# Mutating a nanobody against a peptidase C39 domain-containing protein

The target is a peptidase C39 domain-containing protein, and the sequence used here may cover just one domain of it.

Target sequence: MWIKYNANPVANRVEDCAIRAVAVALDISWEYAFDLIAKNAKEMGNVMHSNAVFGSVLRQHGFKRFIVPNSCPDCYSLIDFCMDNPEGVYVVGLDSHVVAVIDGNYIDTWDSGNEIPIYYWKEIENGI

The site combines helix residues A25, L26 and Y32, strand residues I3, K4, V89, I102, N105 and E123, and loop residues Y5, D27, I28 and S29. The binder is a nanobody (VHH) of 124 residues.

Starting design: EVQLVESGGGLVQPGGSLRLSCAASGFSISSLKSIGWVRRAPGKGEELVARISLDDGSTSYADSVKGRFTISADISKNTAYLQMNSLRVEDTAVYYCAKTRGVGFLYPGFFDYWGQGTLVTVSS

Computed backbone of the complex, before any changes:
């Protein structure tokens, strides 16, 4: 189900989807997510919106990356992904967009449900 | 046995103060990412009133309690607290300690509580 939510406290229209997705998935402030991603960007010598950079933050917080084997055009949508994954915390890579998914709900500033997943990060359960 | 045990409730006059405690056992509260307080008033649904992130220390509050309630956590004591000041009759409810997410202020399906709660009654 679509959950309309903007973690960015300024609520402006900017290309901050990676920061928003990390903030929601880790349940931290947008500002702290920004700081974590910025730190890794500097250490890696890369830009903050790089998949390698924000992905490294997720990896440091117990997420593992998986490829979605999608052979469009009759594609497996984000809605389909949420229906198949009704439990857990994910960050899903779409074409030019990234969105957090929690317990089968995609949390985004607009309805991205018809977008096509190409990869995802899954939070790996620890000690439970 | 994973437990959250709420305490500190009681009867208080309007304008008074109470401090609620949530003692965790069987796990570290830092493993929850965020912890918060949910209240259930008679004839009303559940409301997340306060949340603290155990990763970055940021706090959030429902509009109904902003400026009056303060959430804190002491990881060394495995305990979360809710300081409630300037209490009103409308604050009367059973208060539960909960695993929460920031979206839980808008969507009640994003908090989870399993303790018995502690009753707060605000009355003249």
């Amino acid at each position: 189900m679509w959950i309309k939510y903007n973690a960015n406290p300024v609520a402006n229209r900017v290309e901050d989807c990676a920061i928003r997705a990390v903030a929601v998935a880790l349940d931290i402030s947008w500002e702290y997510a920004f700081d974590l991603i910025a730190k890794n960007a500097k250490e890696m010598g890369n830009v903050m919106h790089s998949n390698a950079v924000f992905g490294s933050v997720l990896r440091q917080h117990g997420f593992k990356r998986f490829i979605v084997p999608n052979s469009c055009p009759d594609c497996y949508s984000l809605i389909d992904f949420c229906m198949d994954n009704p439990e857990g915390v994910y960050v899903v890579g779409l074409d030019s967009h990234v969105v957090a998914v929690i317990d089968g709900n995609y949390i985004d500033t607009w309805d991205s449900g018809n977008e096509i997943p190409i990869y995802y990060w899954k939070e790996i359960e620890n000690g439970i | 046995e994973v437990q959250l045990v709420e305490s500190g409730g009681g009867l208080v006059q309007p304008g008074g103060s109470l401090r609620l405690s949530c003692a965790a056992s069987g796990f570290s509260i830092s493993s929850l990412k965020s912890i918060g307080w949910v209240r259930r008033a008679p004839g009303k649904g559940e409301e997340l009133v306060a949340r603290i992130s155990l990763d970055d220390g940021s706090t959030s509050y429902a509009d109904s309690v902003k400026g009056r309630f303060t959430i804190s956590a002491d990881i060394s004591k495995n305990t979360a607290y809710l300081q409630m000041n300037s209490l009103r009759v409308e604050d009367t409810a059973v208060y539960y300690c909960a695993k929460t997410r920031g979206v839980g202020f808008l969507y009640p399906g994003f908090f989870d509580y399993w303790g018995q709660g502690t009753l707060v009654t605000v009355s003249s």

Numbering is sequential along each chain rather than by an antibody scheme. All structures and effects described here come from a prediction model, and none has been measured experimentally.

In the starting design, CDR1 residue K33 forms a salt bridge with target E123, and its neighbor S34 hydrogen-bonds to target D27. From CDR2, R51 also engages D27, while D55 and D56 cover target I28, S29 and Y32. CDR3 reaches D27 through R101 and G102, then lays V103, L106, Y107 and F110 over the surface around target I3 and Y5. Each variant is made from the running best and compared with it.

## Variant 1: K33A

Replacing CDR1 residue K33 with alanine is expected to reduce affinity. Alanine cannot form the lysine's salt bridge with target E123, and the model finds no reliable placement for the variant. The lost charge pair is a plausible cause.

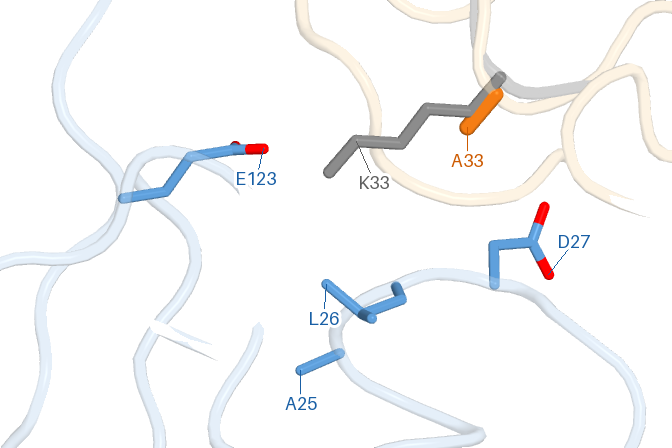
K33A is overlaid on the earlier pose, with the old side chain gray, the new one orange, and target A25, L26, D27 and E123 blue. Only one of the repeated predictions is pictured each time, with dashes for its possible hydrogen bonds; the text goes by what most predictions agree on, which may be fewer bonds.

## Variant 2: T100H

With histidine in place of T100 in CDR3, the design ranks lower. The threonine only grazes target D27, so there is little direct contact to lose. A ring may be too bulky here, but the variant's pose is too uncertain to tell.

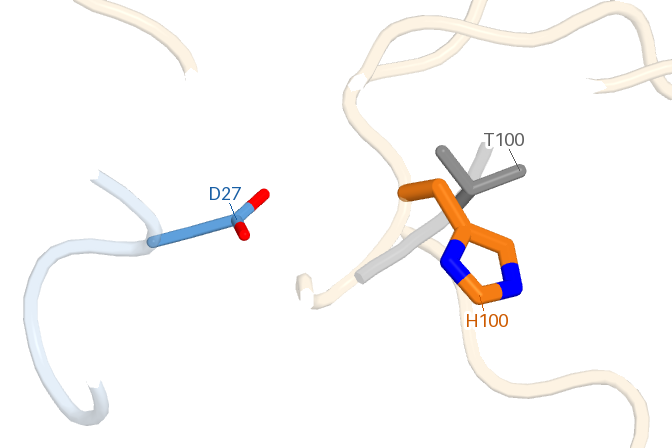
T100H is shown beside target D27.

## Variant 3: S34G

The CDR1 mutation S34G is computed to be unfavorable. Glycine lacks the hydroxyl that hydrogen-bonds to target D27, and it also makes a backbone more flexible. Either change could explain why the model no longer settles on a pose.

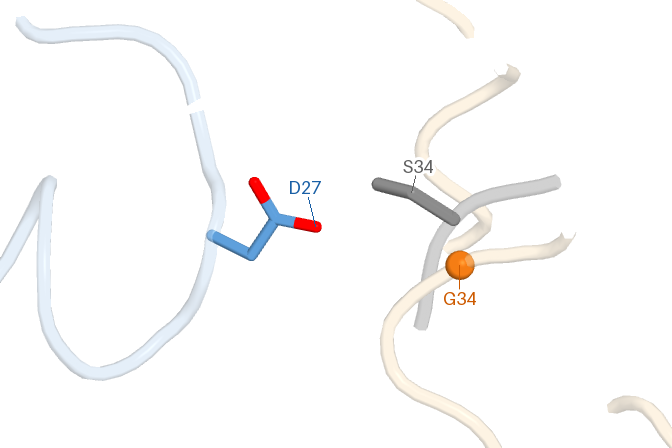
S34G is shown with target D27.

## Variant 4: R101T

Threonine at CDR3 position 101 makes the nanobody less likely to bind, by the model. The arginine hydrogen-bonds to the backbone of target V24 and A25 and rests against D27 and I102. A short, branched side chain probably cannot span that surface, although there is no dependable structure of the variant to confirm it.

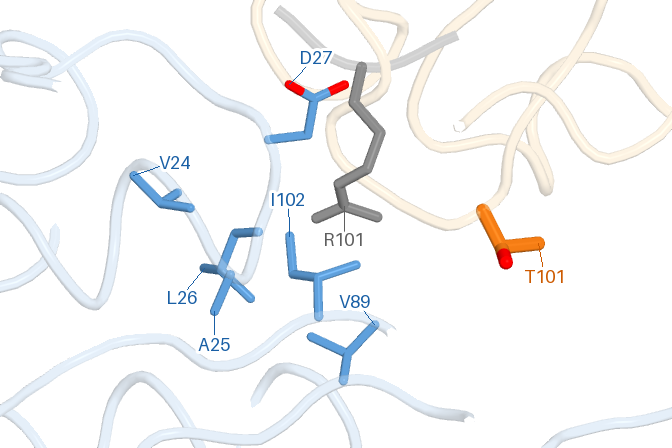
R101T is laid onto the earlier pose near target V24, A25, D27 and I102.

## Variant 5: S34R

Changing binder S34 to arginine is expected to reduce affinity. A positive charge near target D27 might seem an attractive substitute for the serine's hydrogen bond, yet the predicted complex is uncertain. Binder R51 already pairs with that aspartate, and there may be no room for a second arginine.

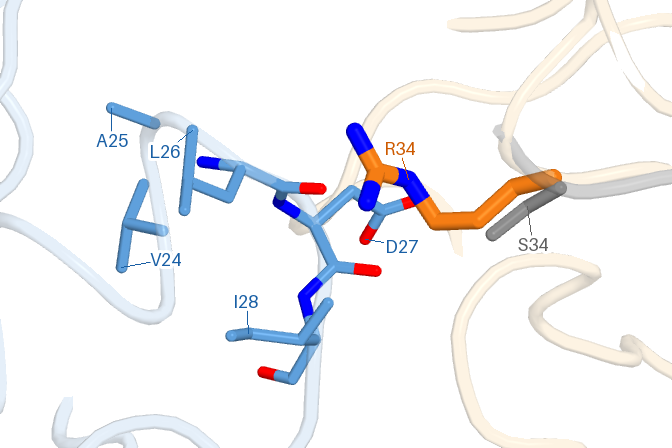
S34R is superimposed on the earlier pose beside target residues V24 to I28.

## Variant 6: S53L

The S53L variant, altered in CDR2, ranks lower. Serine sits at the edge of contact with target D27 and I28, and the leucine version cannot be placed with confidence. Crowding against this target loop is one possible reason.

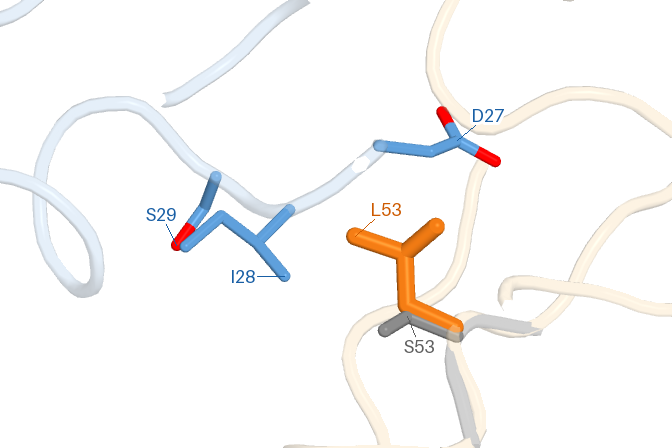
S53L is overlaid on the earlier pose with target D27, I28 and S29.

## Variant 7: R101Y

Tyrosine at CDR3 position 101 is expected to enhance affinity. It gives up the arginine's hydrogen bonds to the backbone of target V24 and A25 but still lies against D27 and I102. Elsewhere, binder K33 gains contact with target A25 and L26, and binder D56 with target I28.

The ring may suit this partly nonpolar surface and let the neighboring loops sit closer, which would offset the lost bonds. R101Y is carried forward in the running best.

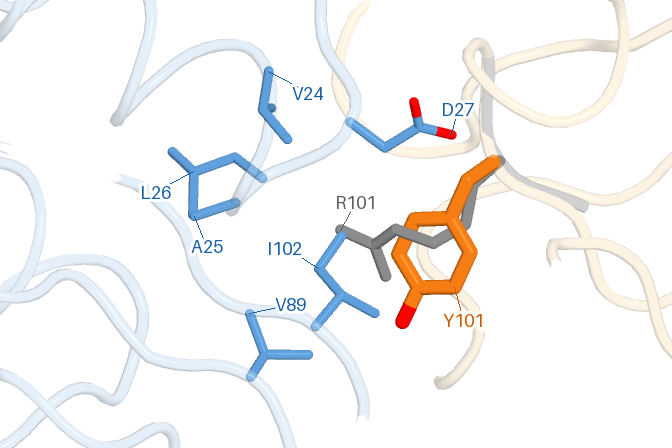
R101Y is shown among target V24, A25, D27, V89 and I102.

## Variant 8: K33A with Y101

Made in the design carrying Y101, K33A ranks far lower. The lysine here lies along target A25, L26 and D27 as well as pairing with E123, and without it no trustworthy pose emerges. Lysine offers a hydrocarbon stem as well as a charged tip, and both probably contribute.

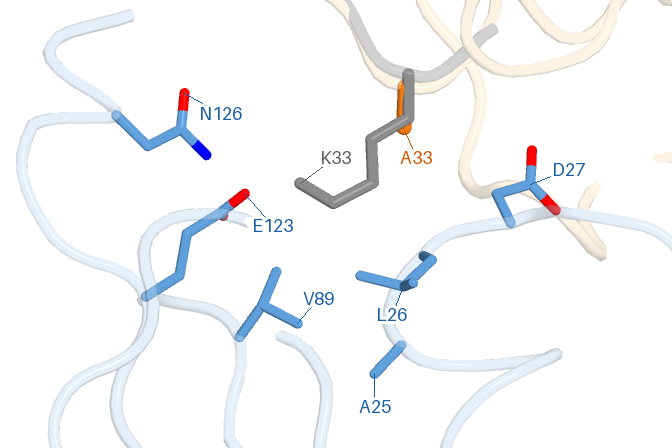
K33A is laid onto the earlier pose near target A25, L26, D27, V89 and E123.

## Variant 9: D55I

Exchanging D55 in CDR2 for isoleucine is computed to be favorable. The aspartate contacts target I28, whereas isoleucine reaches both L26 and I28. These aliphatic residues are likely better partners for a hydrophobic side chain than for a carboxylate, which is costly to remove from water. The running best now carries R101Y and D55I.

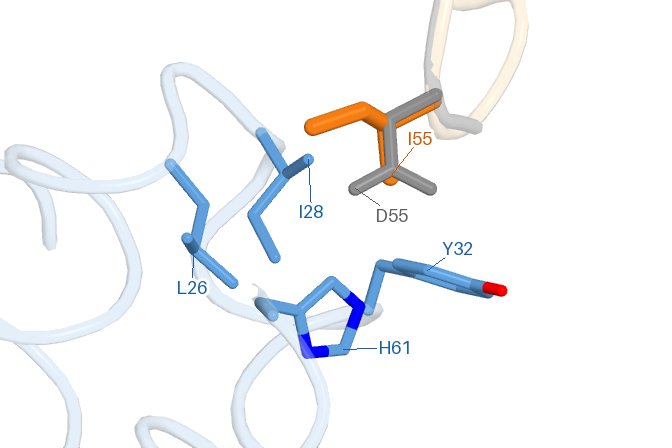
D55I is shown with target L26, I28, Y32 and H61.

## Variant 10: S58T

By the model, the CDR2 mutation S58T leaves the design less likely to bind. Serine and threonine both merely brush target S29, so the contacts do not explain the result.

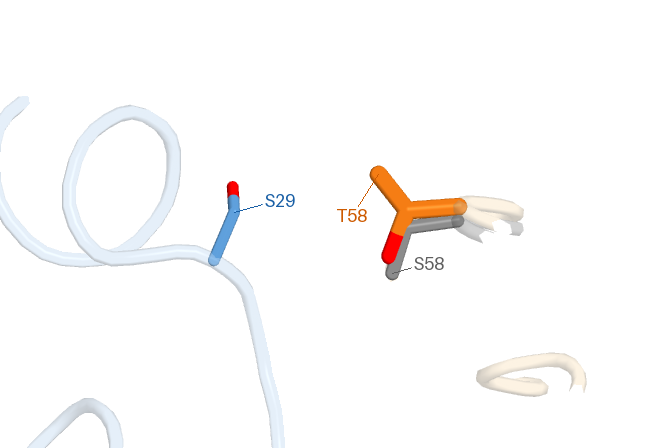
S58T is shown next to target S29.

## Variant 11: K33A with I55 and Y101

With I55 also present, K33A is computed to be unfavorable. The salt bridge to target E123 and the packing against A25 and L26 give way to marginal contact with L26 and D27. Binder S34 gains packing against target D27, and binder I55 against target H61, but these apparently do not make up for the lysine.

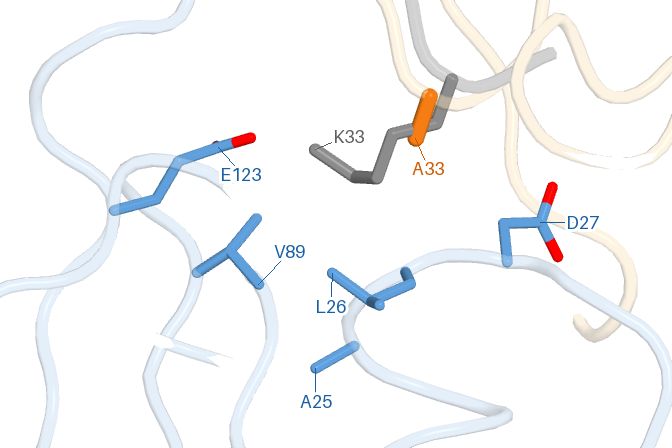
K33A is shown with target A25, L26, D27, V89 and E123.

## Variant 12: G102H

Histidine in place of binder G102, in CDR3, ranks higher. The backbone hydrogen bond to target D27 survives, and the new side chain meets target Y5. The gain plausibly comes from adding contact between two rings while keeping the existing bond. G102H joins D55I and R101Y in the running best.

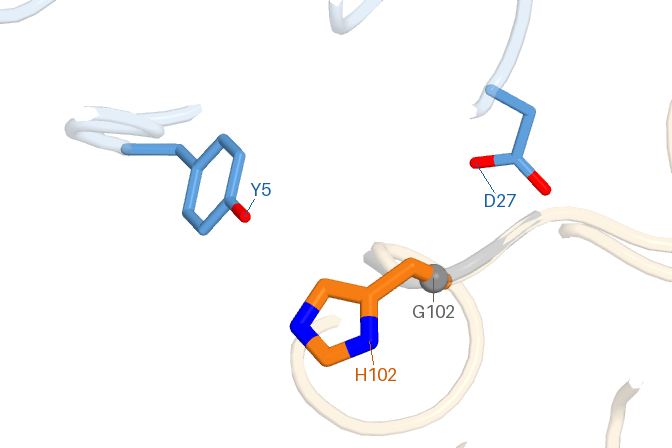
G102H is shown with target Y5 and D27.

## Variant 13: S34K

Lysine at binder position 34 is expected to reduce affinity sharply. It removes the hydroxyl that bonds to target D27, and the model cannot dock the variant reliably. As with arginine, a complementary charge seems unable to compensate for a long side chain.

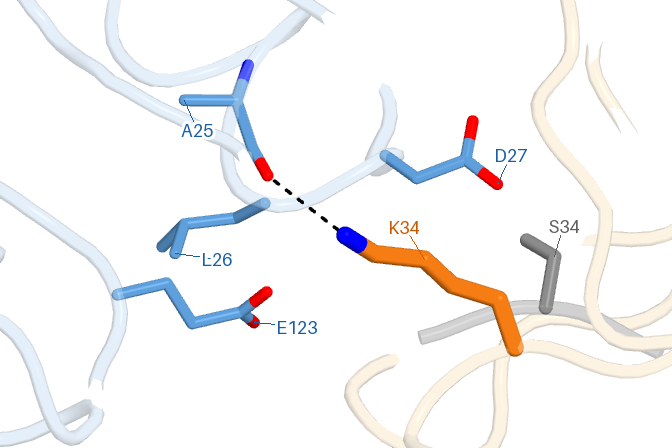
S34K is shown near target A25, L26, D27 and E123.

## Variant 14: S34Q

Glutamine at the same position ranks far lower. It could in principle replace the serine's hydrogen bond to target D27, but the pose is again unresolved. Together with glycine, arginine and lysine, this suggests that the position needs a side chain both small and able to hydrogen-bond.

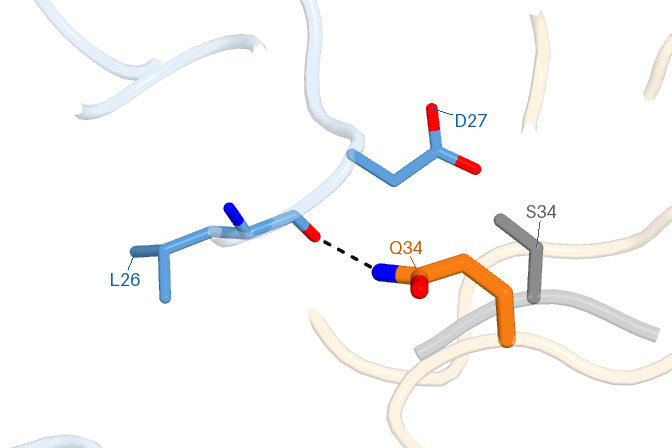
S34Q is shown beside target L26 and D27.

## Variant 15: R51H

The CDR2 mutation R51H is computed to be unfavorable. Arginine holds target D27 through a salt bridge and a hydrogen bond to its backbone, while histidine makes only a hydrogen bond. Binder H102 also loses contact with target Y5, so the cost may extend into CDR3.

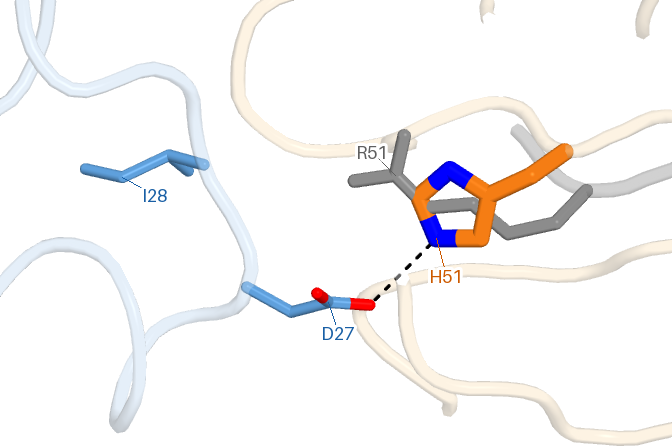
R51H is shown with target D27 and I28.

## Variant 16: I55S

With serine replacing binder I55, the design is much less likely to bind, by the model. Packing against target L26 and I28 dwindles to glancing contact with them and Y32, although binder K33 gains contact with target D27. Both polar residues seen at position 55 rank below isoleucine, which points to a need for nonpolar bulk.

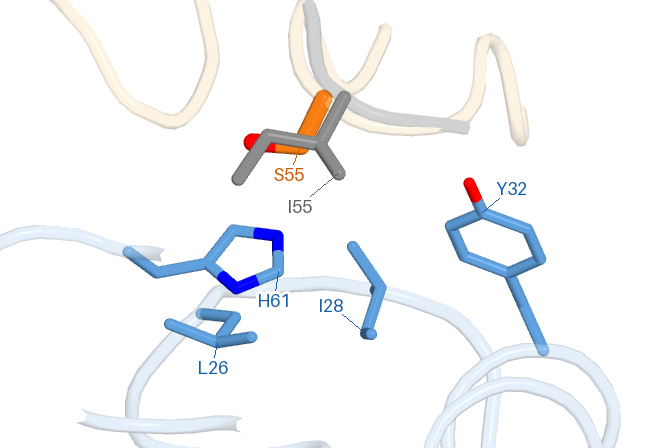
I55S is shown among target L26, I28, Y32 and H61.

## Variant 17: Y101V

Valine in place of binder Y101 leaves predicted affinity about the same, and the running best keeps its tyrosine. Valine retains contact with target D27 but not I102, and binder Y107 loses a hydrogen bond to the backbone of target K4.

Those contacts, and the ring itself, therefore seem dispensable in this design. The similarly shaped threonine ranks below arginine in the starting design, a contrast that could reflect either its polarity or the different background.

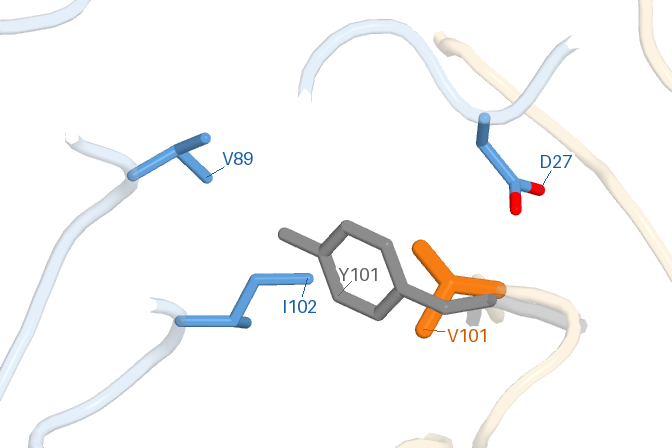
Y101V is shown with target D27, V89 and I102.

## The final design

The best design of the series carries D55I, R101Y and G102H. It ranks far higher than the start, and its interface is predicted with confidence.

Final sequence: EVQLVESGGGLVQPGGSLRLSCAASGFSISSLKSIGWVRRAPGKGEELVARISLIDGSTSYADSVKGRFTISADISKNTAYLQMNSLRVEDTAVYYCAKTYHVGFLYPGFFDYWGQGTLVTVSS

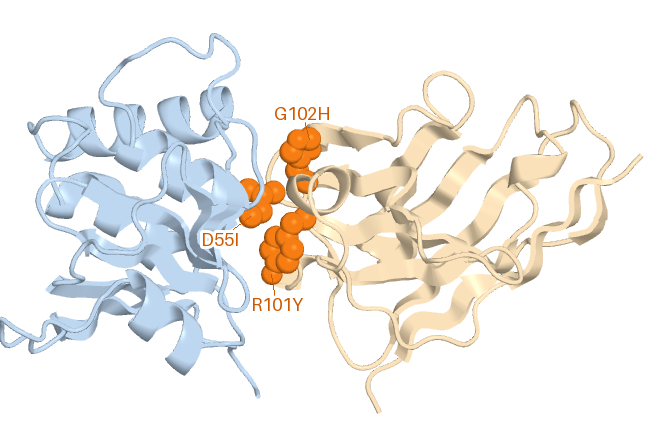
The whole final complex is shown with the target pale blue, the binder pale orange, and binder side chains I55, Y101 and H102 as orange spheres.

## What this target wants from a binder

The predictions favor a polar core built around target D27. Binder R51 supplies a salt bridge, S34 a hydrogen bond from a small side chain, and position 102 another from its backbone. In the final design, R51 and S53 also bond to the backbone of D27. Nearby, binder K33 pairs with target E123 and is preferred to alanine in every background tried.

Around this core, the predictions favor packing. Binder position 55 does best with a hydrophobic side chain against target L26 and I28, and position 101 accepts tyrosine or valine. Binder H102 joins V103 and L106 on target Y5, while Y107 and F110 cover target I3, though these last four positions are untested by mutation.

The changes to avoid, by the model, are removing or lengthening the side chain of binder S34, giving up the salt bridges of K33 or R51, and placing a small polar or acidic residue at position 55. S53L, S58T and T100H all rank lower too, so a side chain that scarcely reaches the target does not necessarily benefit from being larger.